# Fitting a helical minibinder to a Microthrix PIN domain

The surface this binder covers is mostly helical: a patch of leucines and aromatic rings, bordered by arginines, aspartates and a partly polar loop. It belongs to a PIN domain-containing protein from Microthrix. The binder, 63 residues long, lays two helices across it.

Target sequence: MTGEAPEVVGPTRIVLGDANVLYSRVLRDYLVYAADEGAISIRWSRAILIEVVKHLQVNNSTFDDKRAELLIRLLNDAYPEAEVEPTAQARRKVKGLVMPDDDDRHVLVAAVAAHADILCTDNVKDFSPEAMASVGIGQPRHPIR

Starting binder: NLREEAKETLKELRKILFEIMDEMSKANDEEQNKKLDELFEKFEKKMEEYQEILEKLEEEEEQ

Structure prediction before any mutation:
Amino acid sequence: MTGEAPEVVGPTRIVLGDANVLYSRVLRDYLVYAADEGAISIRWSRAILIEVVKHLQVNNSTFDDKRAELLIRLLNDAYPEAEVEPTAQARRKVKGLVMPDDDDRHVLVAAVAAHADILCTDNVKDFSPEAMASVGIGQPRHPIR
Amino acid sequence: NLREEAKETLKELRKILFEIMDEMSKANDEEQNKKLDELFEKFEKKMEEYQEILEKLEEEEEQ
Repeated sequence: MTGEAPEVVGPTRIVLGDANVLYSRVLRDYLVYAADEGAISIRWSRAILIEVVKHLQVNNSTFDDKRAELLIRLLNDAYPEAEVEPTAQARRKVKGLVMPDDDDRHVLVAAVAAHADILCTDNVKDFSPEAMASVGIGQPRHPIR
Repeated sequence: NLREEAKETLKELRKILFEIMDEMSKANDEEQNKKLDELFEKFEKKMEEYQEILEKLEEEEEQ
């Protein structure tokens, strides 16, 4: 029982959060509010968390690798069901899809692996409707809308 | 009750976490390091509190 997240909410939408959404205080607050109310269950991958901490390190020279690792641990402690592992099945479903930025491929893989209902991203245009439809995920969404 | 207490404690834990993230985004040397140490300590204490509440909930359900 230790480490089990409270999941008493009924039909909960699974939302994969992109790094830019998690880094942004404004966008993150909307997701966190929805999760606190039980309307959604947030998901991320380790690769997404690494992007979050890299973004913080670019702007702060005192933010070393030990603090980066600590922050990743605290995020997963606070959201114990959030981290998903990319699966071979998810990679196969995403392999070969044409994406505007290939560096965003891992985000789509994570969303597929999480069985996400929603991919929440600041850069909606980076995830084409065709790619999303081919893997069975709805249109990407900006958290404010 | 314990279920409501658990929900509120988890919300407080998450607020501390995001205060840590907001502090890490600032360019600050010694002042930031001191504040971060205090926030990490606050998070760990709140996490222990949360785990104790979860253990009590488990005991109530198994008893």

All structures and outcomes here come from a computational model, and none has been confirmed by experiment. Each candidate adds mutations to the current lead, the best binder so far, and is compared with it.

## Along the two helices

What does p.Asp22Glu + p.Leu36Arg, one mutation in each helix, do to the starting binder?

Prediction: Computed binding goes down sharply. Asp22 forms salt bridges with target Arg25 and Arg28, and the longer glutamate loses both despite its identical charge. Leu36 rests against target Arg67, whereas arginine gives up that contact, perhaps through charge repulsion. Hydrogen bonds to target Asn60 and Arg67 also disappear.

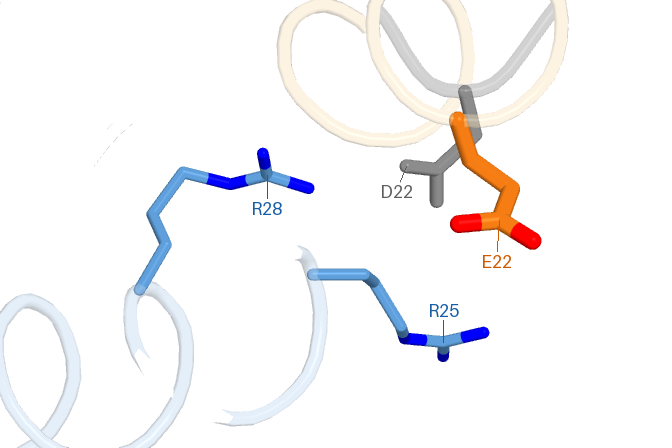
Binder p.Asp22Glu, with the old side chain in gray, the new one in orange, and target Arg25 and Arg28 in blue. Each close-up shows one of several predicted models, with close polar atoms joined by dashes; the discussion ignores those that don't recur across predictions.

How about p.Met24Leu + p.Leu36Ser, again one in each helix?

Prediction: Computed binding hardly moves, and the lead stays. Leu24 keeps methionine's contacts with target Leu56 and Phe63 but not Leu71. Ser36 only grazes target Arg67, which also loses its hydrogen bond from binder Asn33. These contacts appear dispensable here.

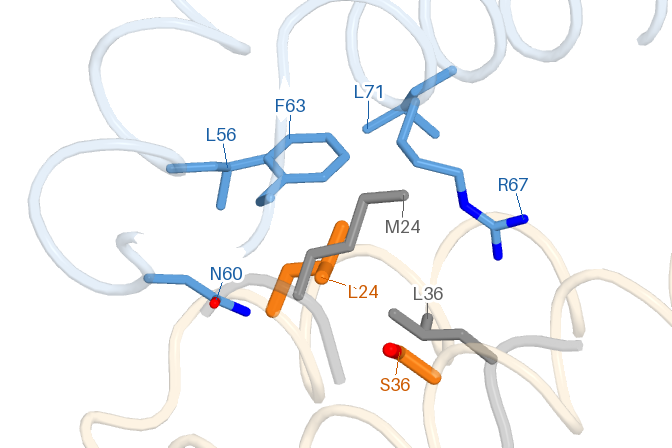
Binder p.Met24Leu + p.Leu36Ser beside target Leu56, Phe63, Arg67 and Leu71.

What follows from p.Leu17Ile in helix 1 + p.Gln32Asn in helix 2?

Prediction: This candidate is less likely to bind, by the model. Ile17 meets target Leu74 and Leu75 as leucine does. Asn32, one carbon shorter than glutamine, loses the hydrogen bond to target Asn60, a plausible source of the decline.

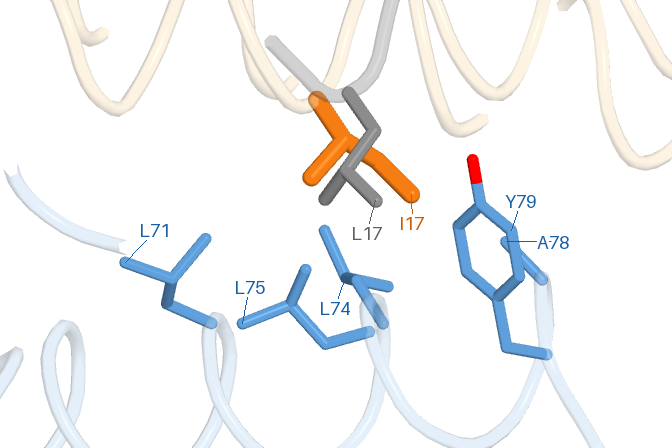
Binder p.Leu17Ile among target Leu71, Leu74, Leu75, Ala78 and Tyr79.

And if two helix 1 arginines change, as in p.Arg3Thr + p.Arg14Phe?

Prediction: The pair is computed to be strongly unfavorable, and the model cannot place the binder reliably. Arg3 has no lasting target contact, but Arg14 forms a salt bridge with target Asp36, hydrogen-bonds to the Ala78 backbone and lies against Tyr79. Phenylalanine can make neither polar interaction, so position 14 is the likelier cause.

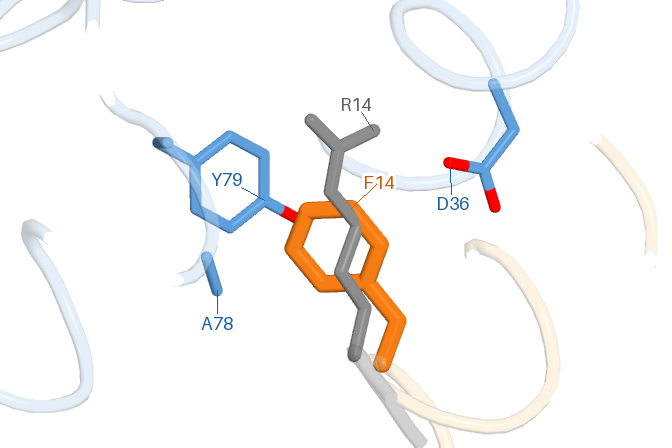
Binder p.Arg14Phe, overlaid on the current lead's pose, with target Asp36, Ala78 and Tyr79.

## The end of helix 1 and the leucine patch

What happens with p.Met24Ala + p.Ser25Lys, where helix 1 ends?

Prediction: Computed binding goes up, and this candidate becomes the current lead. Ala24 lets go of target Leu71 but retains Leu56 and Phe63, and its backbone gains a hydrogen bond to target Asn60. Where serine only brushes target Leu56, the long Lys25 lies against both Leu56 and Tyr23 and hydrogen-bonds to the latter's backbone. Binder Leu36 also reaches target Phe63. These gains seem to outweigh a lost hydrogen bond to target Arg67 and the like charge of target Arg28 near the lysine, though neither mutation can be credited alone.

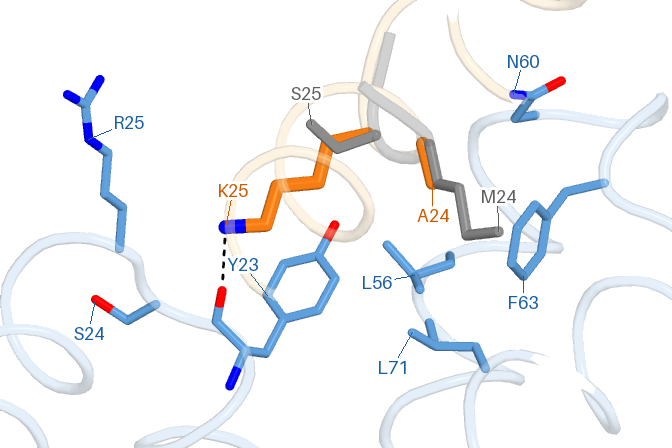
Binder p.Met24Ala + p.Ser25Lys with target Tyr23, Leu56, Asn60, Phe63 and Leu71.

How does this lead respond to p.Leu10Ile + p.Leu17Ile, both in helix 1?

Prediction: It is about as likely to bind, by the model, so neither mutation is kept. Ile10 sits more firmly on target Ala78, and Ile17 adds target Leu71 to Leu74 and Leu75. Extra contacts need not bring a gain. Isoleucine's acceptance at 17 also hints that p.Gln32Asn drives the earlier decline.

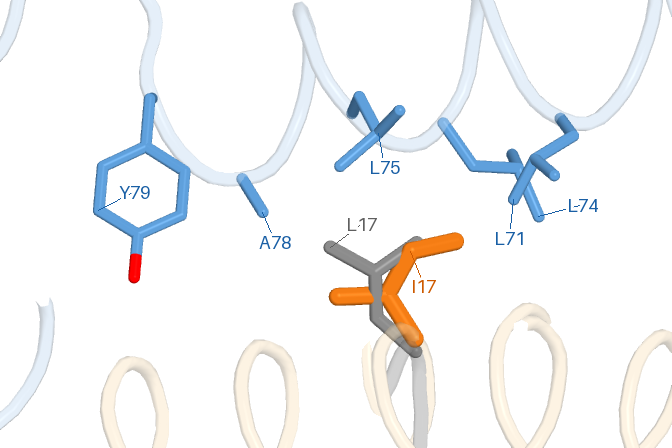
Binder p.Leu17Ile facing target Leu71, Leu74 and Leu75.

## The connecting loop and the rim of the patch

What would you expect from p.Asn28Gly in the loop + p.Met47Tyr in helix 2?

Prediction: The pair is computed to be favorable, and both mutations enter the current lead. Asn28 only skims the target's loop, whereas the backbones of Gly28 and Lys26 now both hydrogen-bond to target Asn60. Glycine's flexibility may let the turn settle there. Tyr47 leans on target Asp77, which methionine scarcely reaches in the preceding lead, so either mutation could contribute.

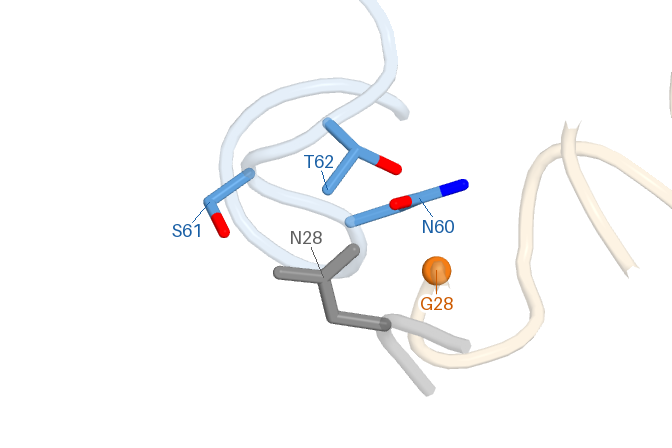
Binder p.Asn28Gly next to target Asn60, Ser61 and Thr62.

Where does p.Leu13Phe in helix 1 + p.Asn33Ser in helix 2 take us?

Prediction: Computed binding drops steeply. Phe13 makes fuller contact with target Ala78 than leucine does, but the shorter Ser33 loses asparagine's hydrogen bond to target Thr62 and its contact with Arg67. Binder Gly28 releases target Asn60 as well. A looser hold on the target's loop may outweigh the contacts gained elsewhere.

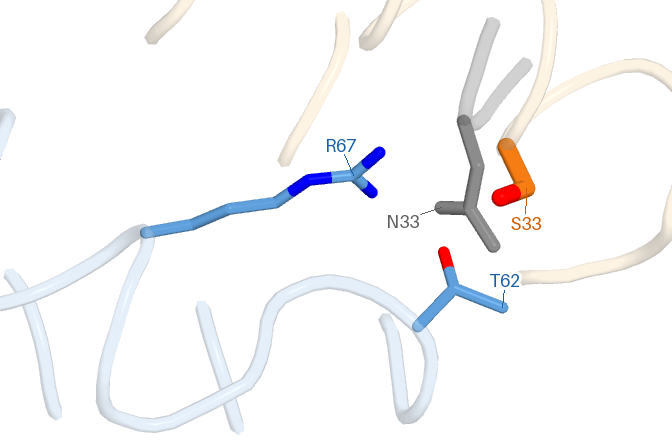
Binder p.Asn33Ser with target Thr62 and Arg67.

What if the accompanying mutation lies in the loop, as in p.Leu13Phe + p.Ala27Pro?

Prediction: The effect is computed to be neutral, and the lead stands. Phe13 again meets target Ala78, while proline, like alanine, stays at the fringe of target Asn59 and Asn60. Phenylalanine at 13 can thus be accommodated in this setting.

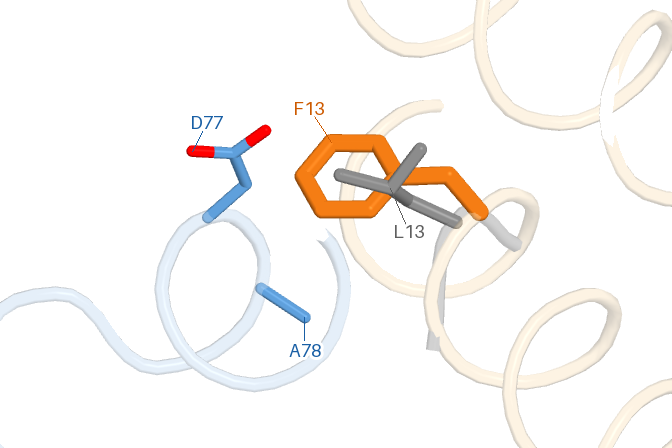
Binder p.Leu13Phe near target Asp77 and Ala78.

How do two changes of charge in the loop, p.Lys26Glu + p.Asp29Thr, fare?

Prediction: Computed binding stays level, and neither is kept. Position 26 bonds to target Asn60 through its backbone, which glutamate supplies just as lysine does. Thr29 gives up only a faint contact with target Thr62.

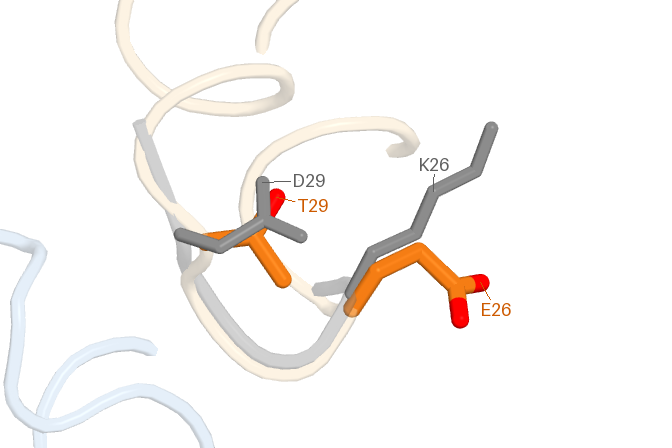
Binder p.Lys26Glu + p.Asp29Thr, with no target residue close enough to draw.

And p.Glu5Met, early in helix 1, + p.Lys26Glu?

Prediction: The model finds no real change in the likelihood of binding, so the lead remains. Neither residue at position 5 engages the target steadily, and Glu26 preserves the backbone bond to target Asn60.

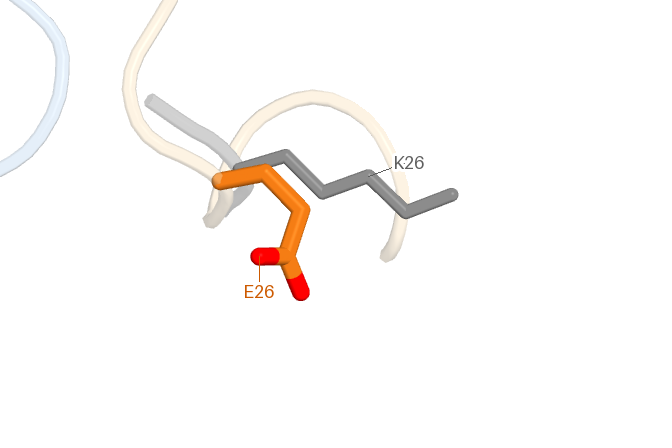
Binder p.Lys26Glu, with no target residue within drawing range.

What, then, of p.Leu13Phe + p.Lys26Glu together?

Prediction: This candidate is far less likely to bind, by the model. Phe13 now presses on target Leu74 as well as Ala78. Binder positions 24 and 26 lose their backbone bonds to target Asn60, and binder Leu17 and Phe18 come off target Tyr79. Each mutation is tolerated in another pairing, so together they may shift how the helix sits, although the contacts do not show why.

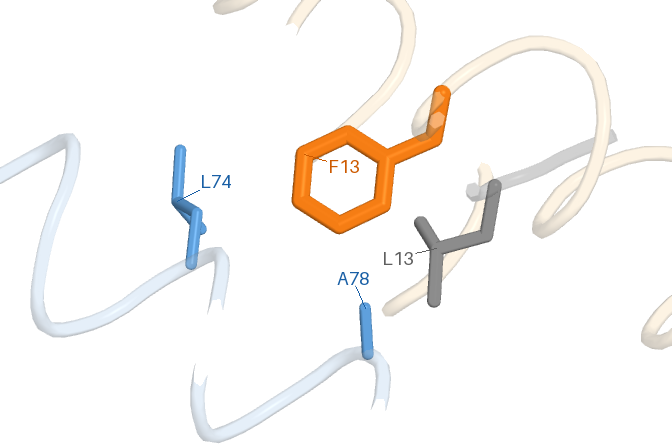
Binder p.Leu13Phe against target Leu74 and Ala78.

What comes of p.Leu10Gln in helix 1 + p.Tyr47Phe in helix 2?

Prediction: Computed binding is essentially unchanged, as is the lead. Position 10 remains marginal to target Ala78. Phe47 rests on target Asp77 just as tyrosine does, suggesting that the hydroxyl is unnecessary.

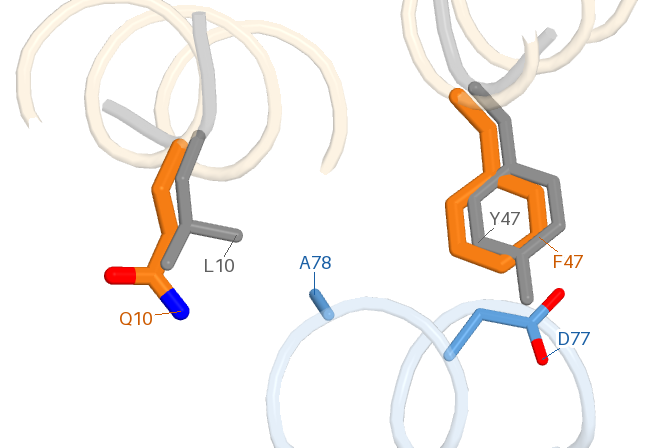
Binder p.Leu10Gln + p.Tyr47Phe with target Asp77 and Ala78.

## The middle of the interface

How does p.Leu17His in helix 1 + p.Glu44Asp in helix 2 turn out?

Prediction: It is computed to be highly unfavorable. His17 keeps contact with target Leu74 and Leu75 and hydrogen-bonds to the Leu71 backbone, but loses Tyr79 and puts a polar ring among nonpolar side chains. The shorter Asp44 loses the salt bridge to target Arg73. Either could be costly.

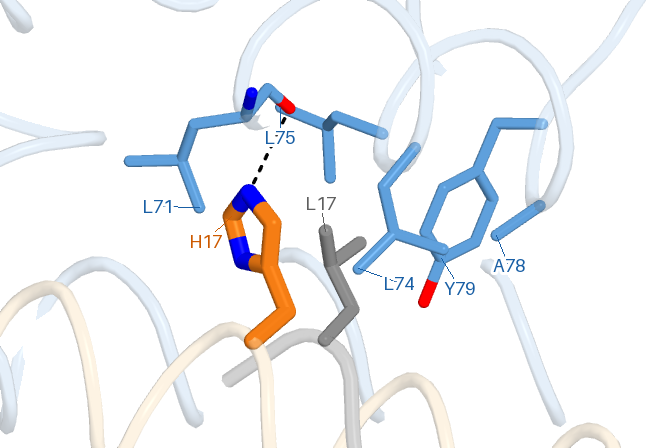
Binder p.Leu17His among target Leu71, Leu74, Leu75 and Tyr79.

What about p.Phe18Val + p.Ile20Asn, both in helix 1?

Prediction: Computed binding falls a long way, and no dependable bound arrangement emerges. Phe18 spans target Arg28, Val32 and Tyr79, a surface valine is probably too small to cover. Ile20 only borders target Leu71 and Leu74, but asparagine is polar and less suited to a helix, which may add to the loss.

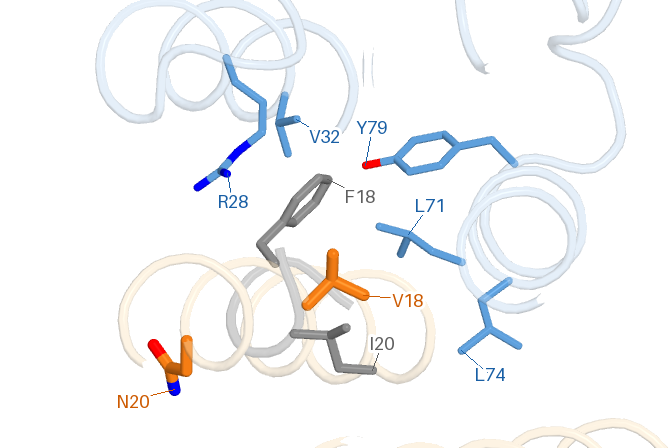
Binder p.Phe18Val + p.Ile20Asn, overlaid on the current lead's pose, with target Arg28, Val32, Leu71, Leu74 and Tyr79.

What does a new aromatic ring in each helix, p.Ile20Trp + p.Leu36Tyr, bring?

Prediction: By the model, the candidate is much less likely to bind. Trp20 reaches target Phe63, Leu70 and Leu71, while Tyr36 trades target Phe63 for Arg67 and a hydrogen bond to Asn60. Meanwhile binder Asn33 and Phe40 lose target Arg67, and binder Leu17 loses target Tyr79. The added bulk may disturb the existing fit.

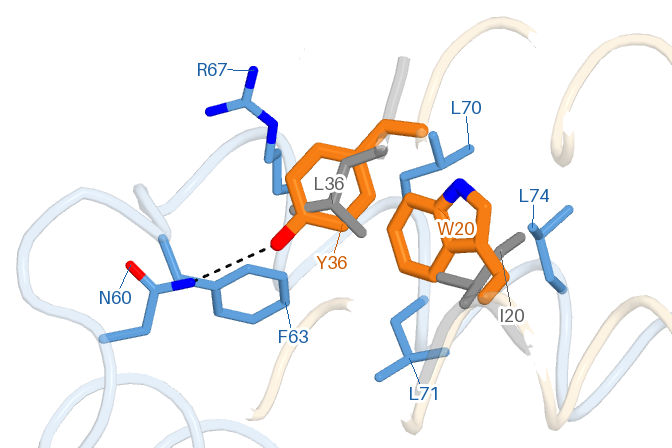
Binder p.Ile20Trp + p.Leu36Tyr with target Asn60, Phe63, Arg67, Leu70 and Leu71.

## The whole interface

The best design carries p.Met24Ala + p.Ser25Lys + p.Asn28Gly + p.Met47Tyr, and its computed binding is far above that of the start.

Final binder: NLREEAKETLKELRKILFEIMDEAKKAGDEEQNKKLDELFEKFEKKYEEYQEILEKLEEEEEQ

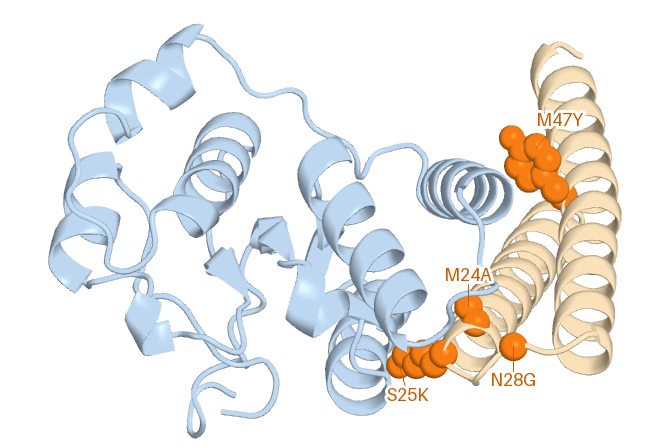
The final complex, with the target in pale blue, the binder in pale orange, and side chains that differ from the start as orange spheres.

So what does this target want? At the center, the predictions favor nonpolar side chains: binder Leu17, Met21, Phe40 and Phe43 over the target's leucines, and the ring of binder Phe18 against target Val32 and Tyr79. Around them they favor complementary charges, with binder Arg14, Asp22, Asp37 and Glu44 meeting target Asp36, Arg28, Arg67 and Arg73, respectively. Positions 21, 37, 40 and 43 are never varied, so their roles rest on modelled contacts alone.

Near the turn, the favored binder offers its backbone at 24, 26 and 28 to target Asn60, and its Asn33 side chain to target Thr62. Small Ala24 with long Lys25 is favored as a pair, as is Gly28 with an aromatic residue at 47.

The predictions argue against combinations that remove Arg14 or Phe18, change the length of the acids at 22 or 44, put polar residues at 17 or 20, or crowd 20 and 36. Phenylalanine at 13 is risky. Above all, they favor adding contacts while keeping the salt bridges and the hold on the target's loop intact.